# Antibody side chains at the surface of ClpS

The target was the ATP-dependent Clp protease adapter protein ClpS, from unclassified Planctomycetota.

Target sequence: MPGTIVLDEPETVDEERLAPLWKVICHDDPITTMEFVVDMLTKIFRQPMPRAMELMLRVHMQGSAVIGLWPESVARKKVNRAHAMARAQLFPLTLSLEKDE

Starting antibody Fv, numbered sequentially along each chain: VH: QVQLQESGPGLVKPSQTLSLTCSFSGFLLTDSRYALGWIRQPSGKGLEWLAHIRDDDNTYYNPSLKSRLTISKDTSKNQVSLKITSVTAADTAVYFCARFDVRLGIIDDWGQGTLVTVSS VL: DIQMTQSTSSLSASVGDRVTITCRASQDIRYTLSWYQQKPGKAVKLLIYYARLLQSGVPSRFSGSGSGTDYTLTISSLQQEDFATYFCLQFHGGTWTFGQGTKLEIK

Here is the predicted structure of the unmutated complex.
């Protein structure tokens, strides 16, 4: 086929970089301590301490807070780890996912 | 408005049991956020947490004093009580009732305190 | 058990001074520390929680800092009403431990 130019393939992660982002939402409950919420936000979601404290207060005062945006597969993995961490301490802390549109 | 009022014997002899009562109003101890408990302060000295009790009747004690302490509540009277057995002069202090916010890890309301003196 | 130490029992200062009060924990308490003001005849008042968060209604001249084992309360410009005793309180792992208190006196 004349005129065909062979270009280097883009890196295999281009589709993942373009994937829709999902909100991860942390919900308040009557049992989970605020110390645990801050610990979870820093360890699993890698939030800096000032931001983790701000998010914790938002969860406490407003009932929920958006932690951030991630591709769906990453968000689900982080949520599953957060739930496992909470259940290990018998906390009912619940995170949910919402497509960012 | 939260109110906490301590009631105690004023004077107790060594080896006796010290009994304290806290009467409270302006909140319900059925909220799992809160605990009600006791803090003491000897004259010219620092504060020492003694015990608190939660909505589910779980009790929590200062480990260094646990063998001598009993905390209980009477929800029908809105009262929380503390007993300290085998008192000595070291138990002379002002005793405060306080509301603990166990979700935030703070103490957000304090009574005025009641002095208890242990003396022969 | 965790020990909380306020090595300064008494501090003299004048109105307008910048004052710092320190509290040291025997182990890392990860910012689970609060600061309280005690005056004779008045209810004990929460100032700072989680080492640095200002309680509602507390003047902005109060601030907190620190991490790990070392924490400070700062009053940026001391006022007449700030002469009081200041306590730190640790809550970590379900236990409550007070520092010994620092009495702030007028010079």
């Amino acid at each position: 086929m004349p005129g065909t130019i062979v270009l280097d393939e883009p890196e295999t992660v281009d589709e993942e970089r373009l994937a829709p982002l999902w909100k991860v939402i942390c919900h308040d409950d009557p049992i989970t301590t605020m110390e645990f919420v801050v610990d979870m936000l820093t360890k699993i979601f890698r939030q800096p301490m000032p931001r983790a404290m701000e998010l914790m207060l938002r969860v406490h005062m407003q009932g929920s807070a958006v932690i951030g945006l991630w591709p769906e597969s990453v968000a689900r993995k982080k949520v599953n780890r957060a739930h496992a961490m909470a259940r290990a301490q018998l906390f009912p802390l619940t995170l949910s996912l919402e497509k960012d549109e | 408005q939260v109110q906490l009022q301590e009631s105690g014997p004023g004077l107790v002899k060594p080896s006796q049991t010290l009994s304290l009562t806290c009467s409270f109003s302006g909140f319900l101890l059925t909220d799992s956020r809160y605990a009600l408990g006791w803090i003491r302060q000897p004259s010219g000295k620092g504060l020492e947490w003694l015990a608190h009790i939660r909505d589910d009747d779980n009790t929590y004690y200062n480990p260094s004093l646990k063998s001598r302490l009993t905390i209980s509540k009477d929800t029908s009277k809105n009262q929380v009580s503390l007993k300290i057995t085998s008192v000595t002069a070291a138990d002379t202090a002002v005793y405060f009732c306080a509301r603990f916010d166990v979700r935030l890890g703070i103490i957000d309301d304090w009574g005025q305190g009641t002095l208890v003196t242990v003396s022969s | 058990d965790i020990q909380m130490t306020q090595s300064t029992s008494s501090l003299s200062a004048s109105v307008g001074d910048r004052v710092t009060i320190t509290c040291r924990a025997s182990q890392d308490i990860r910012y689970t520390l609060s600061w309280y003001q005690q005056k004779p005849g008045k209810a004990v008042k929460l100032l700072i929680y989680y080492a640095r968060l200002l309680q509602s209604g507390v003047p902005s001249r109060f601030s907190g800092s620190g991490s790990g084992t070392d924490y400070t309360l700062t009053i940026s410009s001391l006022q007449q009403e700030d002469f009081a005793t200041y306590f730190c309180l640790q809550f970590h792992g379900g236990t409550w431990t007070f520092g010994q208190g620092t009495k702030l006196e007028i010079k």

All structures and binding effects described here were predicted by computer, and none was measured in a laboratory.

## The light chain and the target's helices

With light-chain Tyr49Arg included, the binder was predicted to fall far short of the current lead, at this point the starting design. This framework tyrosine had rested against the target's Leu57, whereas the variant could not be placed reliably. A flexible, charged side chain probably made a poor substitute for a ring beside leucine.

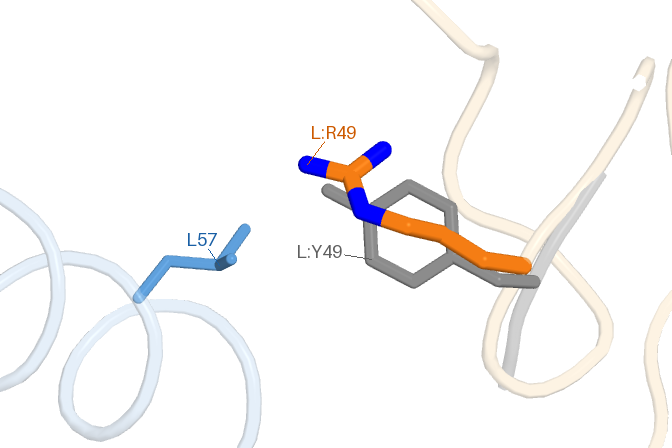
Light-chain Tyr49Arg, overlaid on the earlier pose near target Leu57, with the old side chain gray, the new one orange and target residues blue. Only one of the repeated predictions is pictured each time, with dashes for its possible hydrogen bonds; the text follows the consensus of the predictions, so the two can differ.

Grafting light-chain Tyr31Phe onto the current lead left its predicted grip about the same. The CDR-L1 tyrosine had touched the target's Val38, Met49 and Met53, and phenylalanine kept only Met53. The hydroxyl and the extra contacts seemed dispensable.

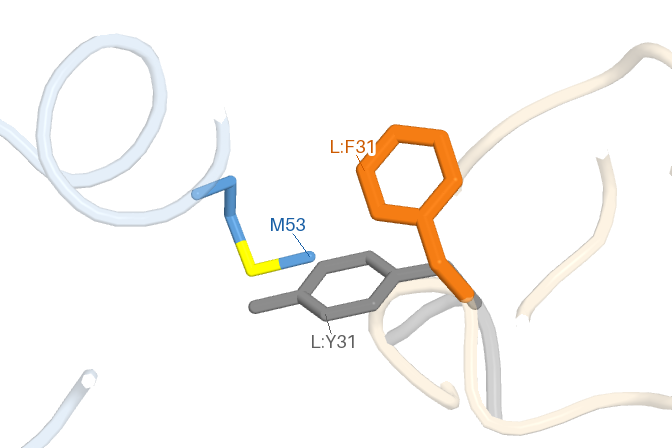
Light-chain Tyr31Phe beside target Met53, with the old binder overlaid on the new pose.

The light-chain Tyr50His variant seemed, in the model, to bind less strongly than the current lead. In CDR-L2, Tyr50 had nestled against the target's Met34, Met53 and Met56 and hydrogen-bonded to the backbone of its Glu35. Histidine gave no dependable pose, perhaps because a smaller, more polar ring suited the methionines less well.

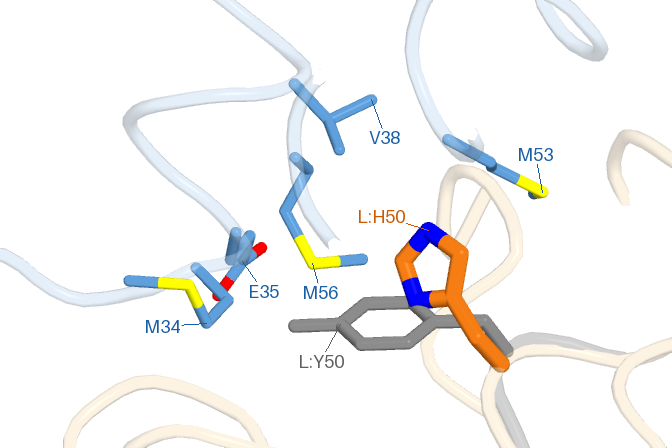
Light-chain Tyr50His on the earlier pose, with target Met34, Glu35, Val38, Met53 and Met56.

For light-chain His92Asn, predicted affinity declined from the current lead. The CDR-L3 histidine had hydrogen-bonded to the target's Glu35, and the variant's placement was uncertain. Asparagine can also donate hydrogen bonds, but may have lacked the reach or geometry for this one.

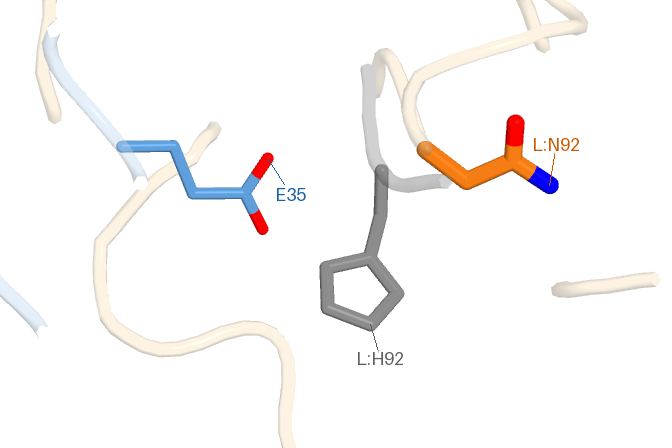
Light-chain His92Asn on the earlier pose, near target Glu35.

Checked in silico, light-chain Arg52Lys looked like a wash. The CDR-L2 arginine had lain against the target's Pro50 and Met53, while lysine only grazed Leu57. As the pose shifted, heavy-chain Arg103 reached the target's Ile31, and light-chain Tyr49 packed against and hydrogen-bonded to its His60. Those gains may have offset two further losses: light-chain Tyr31 left the target's Met49, and light-chain Tyr50 lost its backbone hydrogen bond.

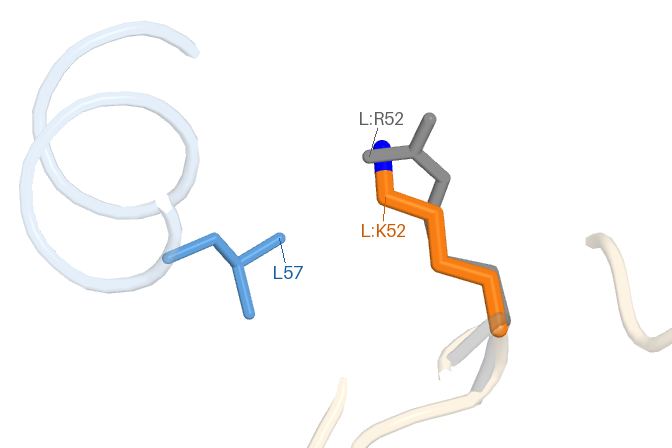
Light-chain Arg52Lys near target Leu57, with the old binder overlaid on the new pose.

## CDR-H3 and the light-chain tyrosines

As long as it carried heavy-chain Arg103Tyr, the binder was expected to underperform the current lead by a wide margin. This CDR-H3 arginine had formed a salt bridge with the target's Asp28, hydrogen-bonded to the backbone of Asp29 and Thr32, and packed against Pro30. Its own backbone had bonded to that of the target's Met34. Tyrosine yielded no trustworthy pose, plausibly because a neutral ring could not satisfy a loop offering a negative charge and backbone oxygens.

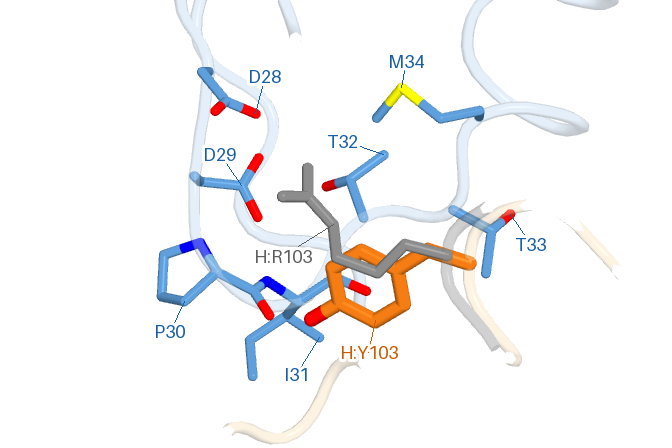
Heavy-chain Arg103Tyr on the earlier pose, beside target residues Asp28 through Met34.

Introducing light-chain Tyr31His made little difference to the modelled grip. Like phenylalanine, histidine retained the target's Met53 but gave up Val38 and Met49. Light-chain Tyr49 gained a hydrogen bond to the target's His60, while light-chain Tyr50 lost its bond to the Glu35 backbone. Light-chain position 31 thus appeared to accept rings of quite different polarity.

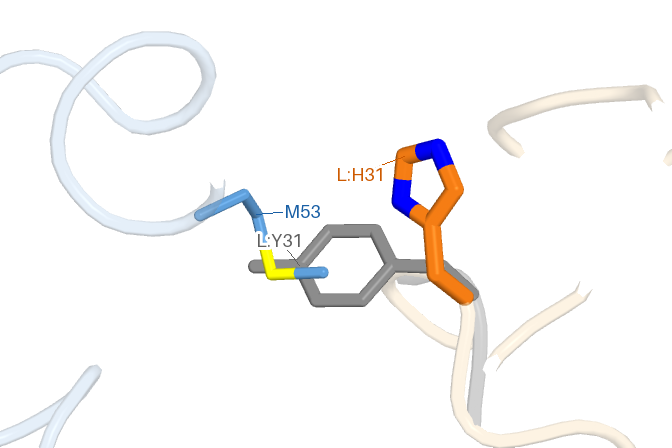
Light-chain Tyr31His beside target Met53, with the old binder overlaid on the new pose.

It appeared from the prediction that heavy-chain Arg103Asn bound far less strongly than the current lead. Arginine's network with the target's loop gave way to an unresolved pose. Asparagine is polar but short and uncharged, which suggested that hydrogen bonding alone was insufficient here.

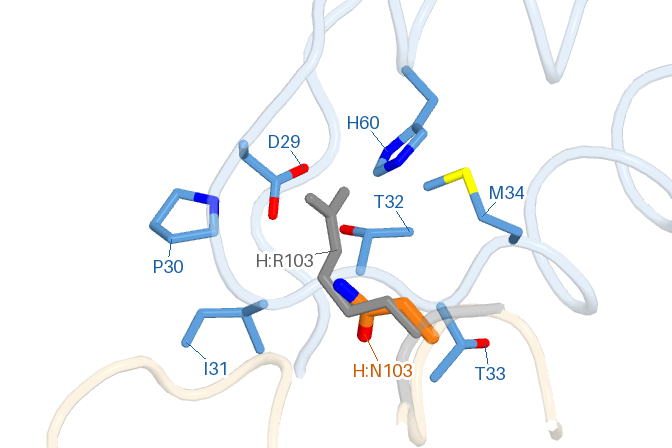
Heavy-chain Arg103Asn on the earlier pose, with target Asp29 through Met34 and His60.

The affinity forecast for light-chain Tyr49Asn was a decline from the current lead. Where tyrosine had met the target's Leu57, asparagine made no lasting contact, probably because it was too short to span the gap.

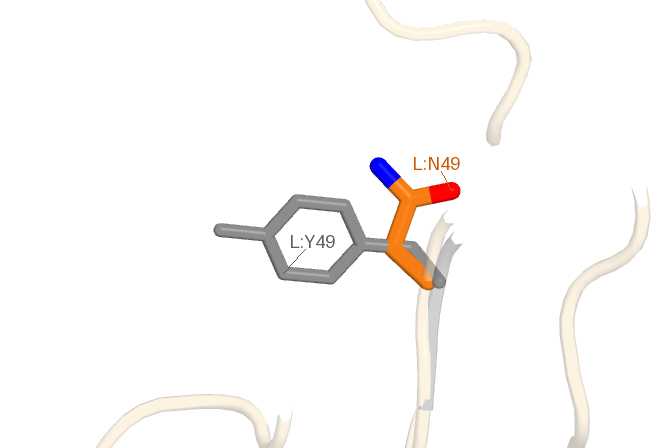
Light-chain Tyr49Asn, with the old binder overlaid on the new pose and no target residue close enough to draw.

An in silico check marked light-chain Tyr50Arg as a major downgrade. No reliable pose replaced the one in which tyrosine had met three target methionines and the Glu35 backbone. Putting a charge into that nonpolar patch was probably costly.

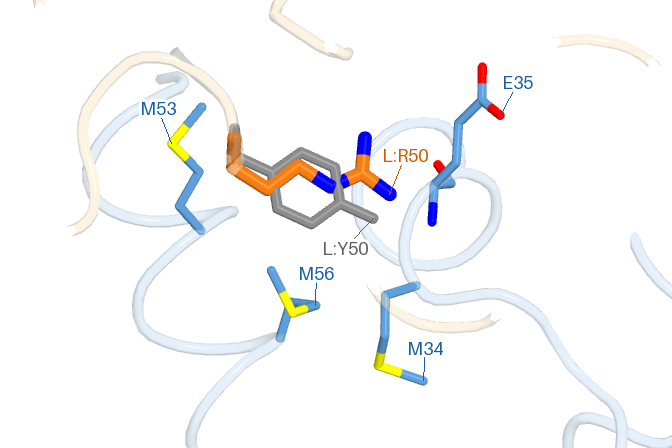
Light-chain Tyr50Arg on the earlier pose, with target Met34, Glu35, Met53 and Met56.

## Around CDR-L2 and CDR-H1

With light-chain Leu53Val in place, the binder was predicted to outbind the current lead, and it took over that role. The CDR-L2 leucine had touched the target's Met53 and Leu57, and valine kept only Leu57. Meanwhile, light-chain Tyr49 gained packing and a hydrogen bond with the target's His60. The smaller side chain may have let its neighbor settle closer, although the same His60 contacts had appeared with light-chain Arg52Lys without a net gain.

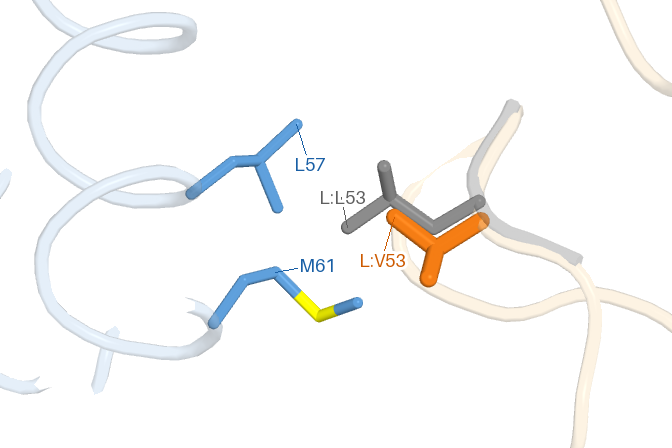
Light-chain Leu53Val near target Leu57 and Met61, with the old binder overlaid on the new pose.

Adding heavy-chain Ser32Arg to the current lead improved its predicted grip, and the change was carried forward. In that lead, the CDR-H1 serine had merely brushed the target's Ile31. Arginine packed against the target's Ile31 and Phe91 and hydrogen-bonded to the backbone of Leu90. Its length probably let it lie along nonpolar side chains while delivering a polar tip to the backbone.

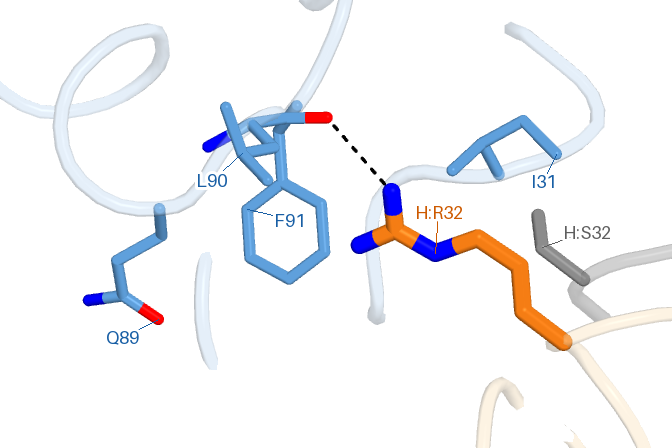
Heavy-chain Ser32Arg with target Ile31, Gln89, Leu90 and Phe91.

Tried again on this newer background, light-chain Tyr49Arg seemed in the model to bind less strongly than the current lead. Arginine preserved tyrosine's hydrogen bond to the target's His60 but not its packing, and light-chain Arg52 lost contact with the target's Leu57. Together with the earlier variants here, this pointed to the value of the ring itself.

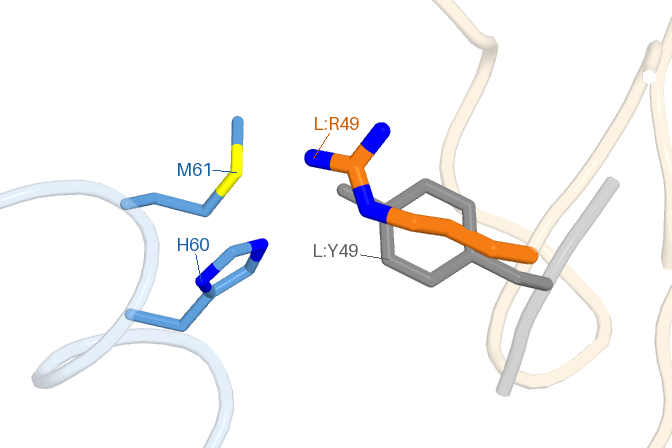
Light-chain Tyr49Arg near target His60 and Met61.

## The target's aspartates and methionines

For heavy-chain Arg103Lys, predicted affinity rose far above the current lead, and this variant succeeded it. Lysine kept the salt bridge to the target's Asp28, the hydrogen bonds to the Asp29, Thr32 and Met34 backbone, and the packing on Pro30. It dropped a contact with the target's Ile31, while light-chain Thr32 regained packing against the target's Glu35. These small differences did not explain so large a gain. Unlike tyrosine and asparagine, lysine supplied a long-reaching positive charge, and its compact tip may have fitted the loop better than arginine's.

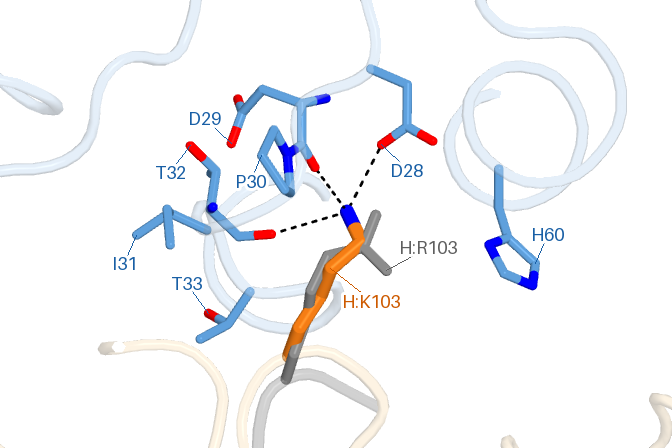
Heavy-chain Arg103Lys with target Asp28 through Thr33 and His60.

Evaluated in silico, light-chain Tyr50Asn looked like a downgrade. Asparagine kept the target's Met53 and picked up Leu57, but surrendered Met34 and Met56. Heavy-chain Leu104 reached the target's His60, while light-chain Thr32 lost its Glu35 contact. As with histidine and arginine, the likely shortcoming was the absence of a broad, largely nonpolar ring among the methionines.

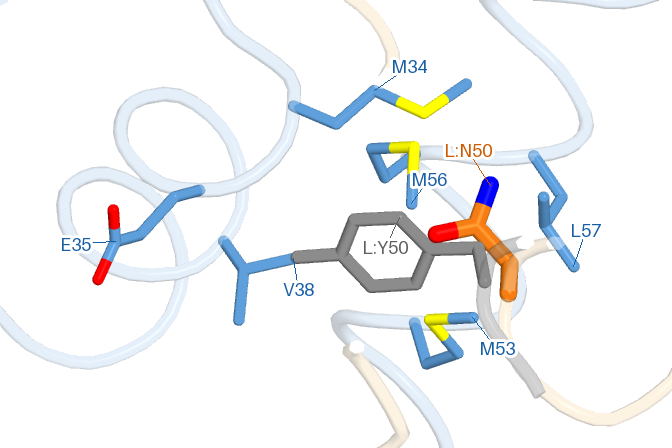
Light-chain Tyr50Asn with target Met34, Glu35, Val38, Met53, Met56 and Leu57.

With light-chain Arg30His included, the binder was expected to track the current lead closely, and the change was not kept. Histidine retained the CDR-L1 arginine's packing against the target's Met49, but lost its salt bridge to Asp39 and hydrogen bond to Thr42. Those polar contacts apparently added little.

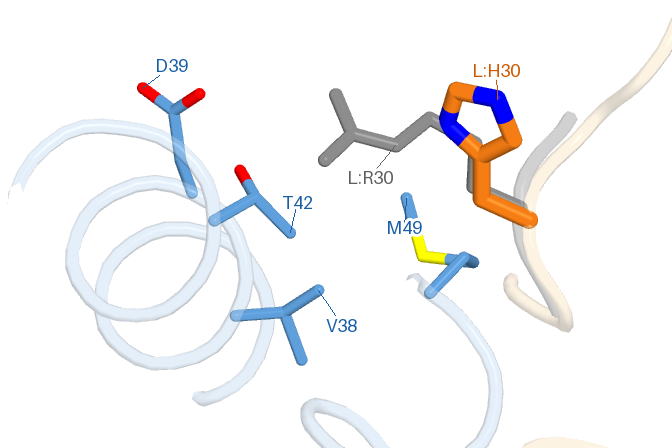
Light-chain Arg30His with target Val38, Asp39, Thr42 and Met49.

## The interface as a whole

The best design combined light-chain Leu53Val, heavy-chain Ser32Arg and heavy-chain Arg103Lys. It was predicted to bind far better than the starting design, with a confidently modelled interface.

Final sequence: VH: QVQLQESGPGLVKPSQTLSLTCSFSGFLLTDRRYALGWIRQPSGKGLEWLAHIRDDDNTYYNPSLKSRLTISKDTSKNQVSLKITSVTAADTAVYFCARFDVKLGIIDDWGQGTLVTVSS VL: DIQMTQSTSSLSASVGDRVTITCRASQDIRYTLSWYQQKPGKAVKLLIYYARVLQSGVPSRFSGSGSGTDYTLTISSLQQEDFATYFCLQFHGGTWTFGQGTKLEIK

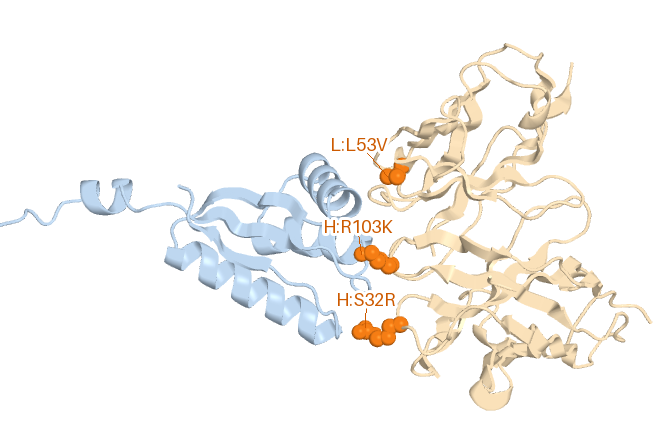
The final complex, with the target pale blue, the binder pale orange and the side chains that differ from the start as orange spheres.

The predictions favored a long, positively charged side chain at heavy-chain 103, preferably lysine, to engage the target's Asp28 and the nearby backbone. They also favored tyrosine at light-chain 50 against the target's Met34, Met53 and Met56, and at light-chain 49 against His60. Arginine at heavy-chain 32 extended the interface to the target's Ile31 and Leu90, valine was preferred over leucine at light-chain 53, and histidine over asparagine at light-chain 92, opposite the target's Glu35.

Light-chain positions 30, 31 and 52 tolerated the changes tried. The predictions argued against removing the charge at heavy-chain 103, and against trading either light-chain Tyr49 or Tyr50 for a charged or smaller polar side chain.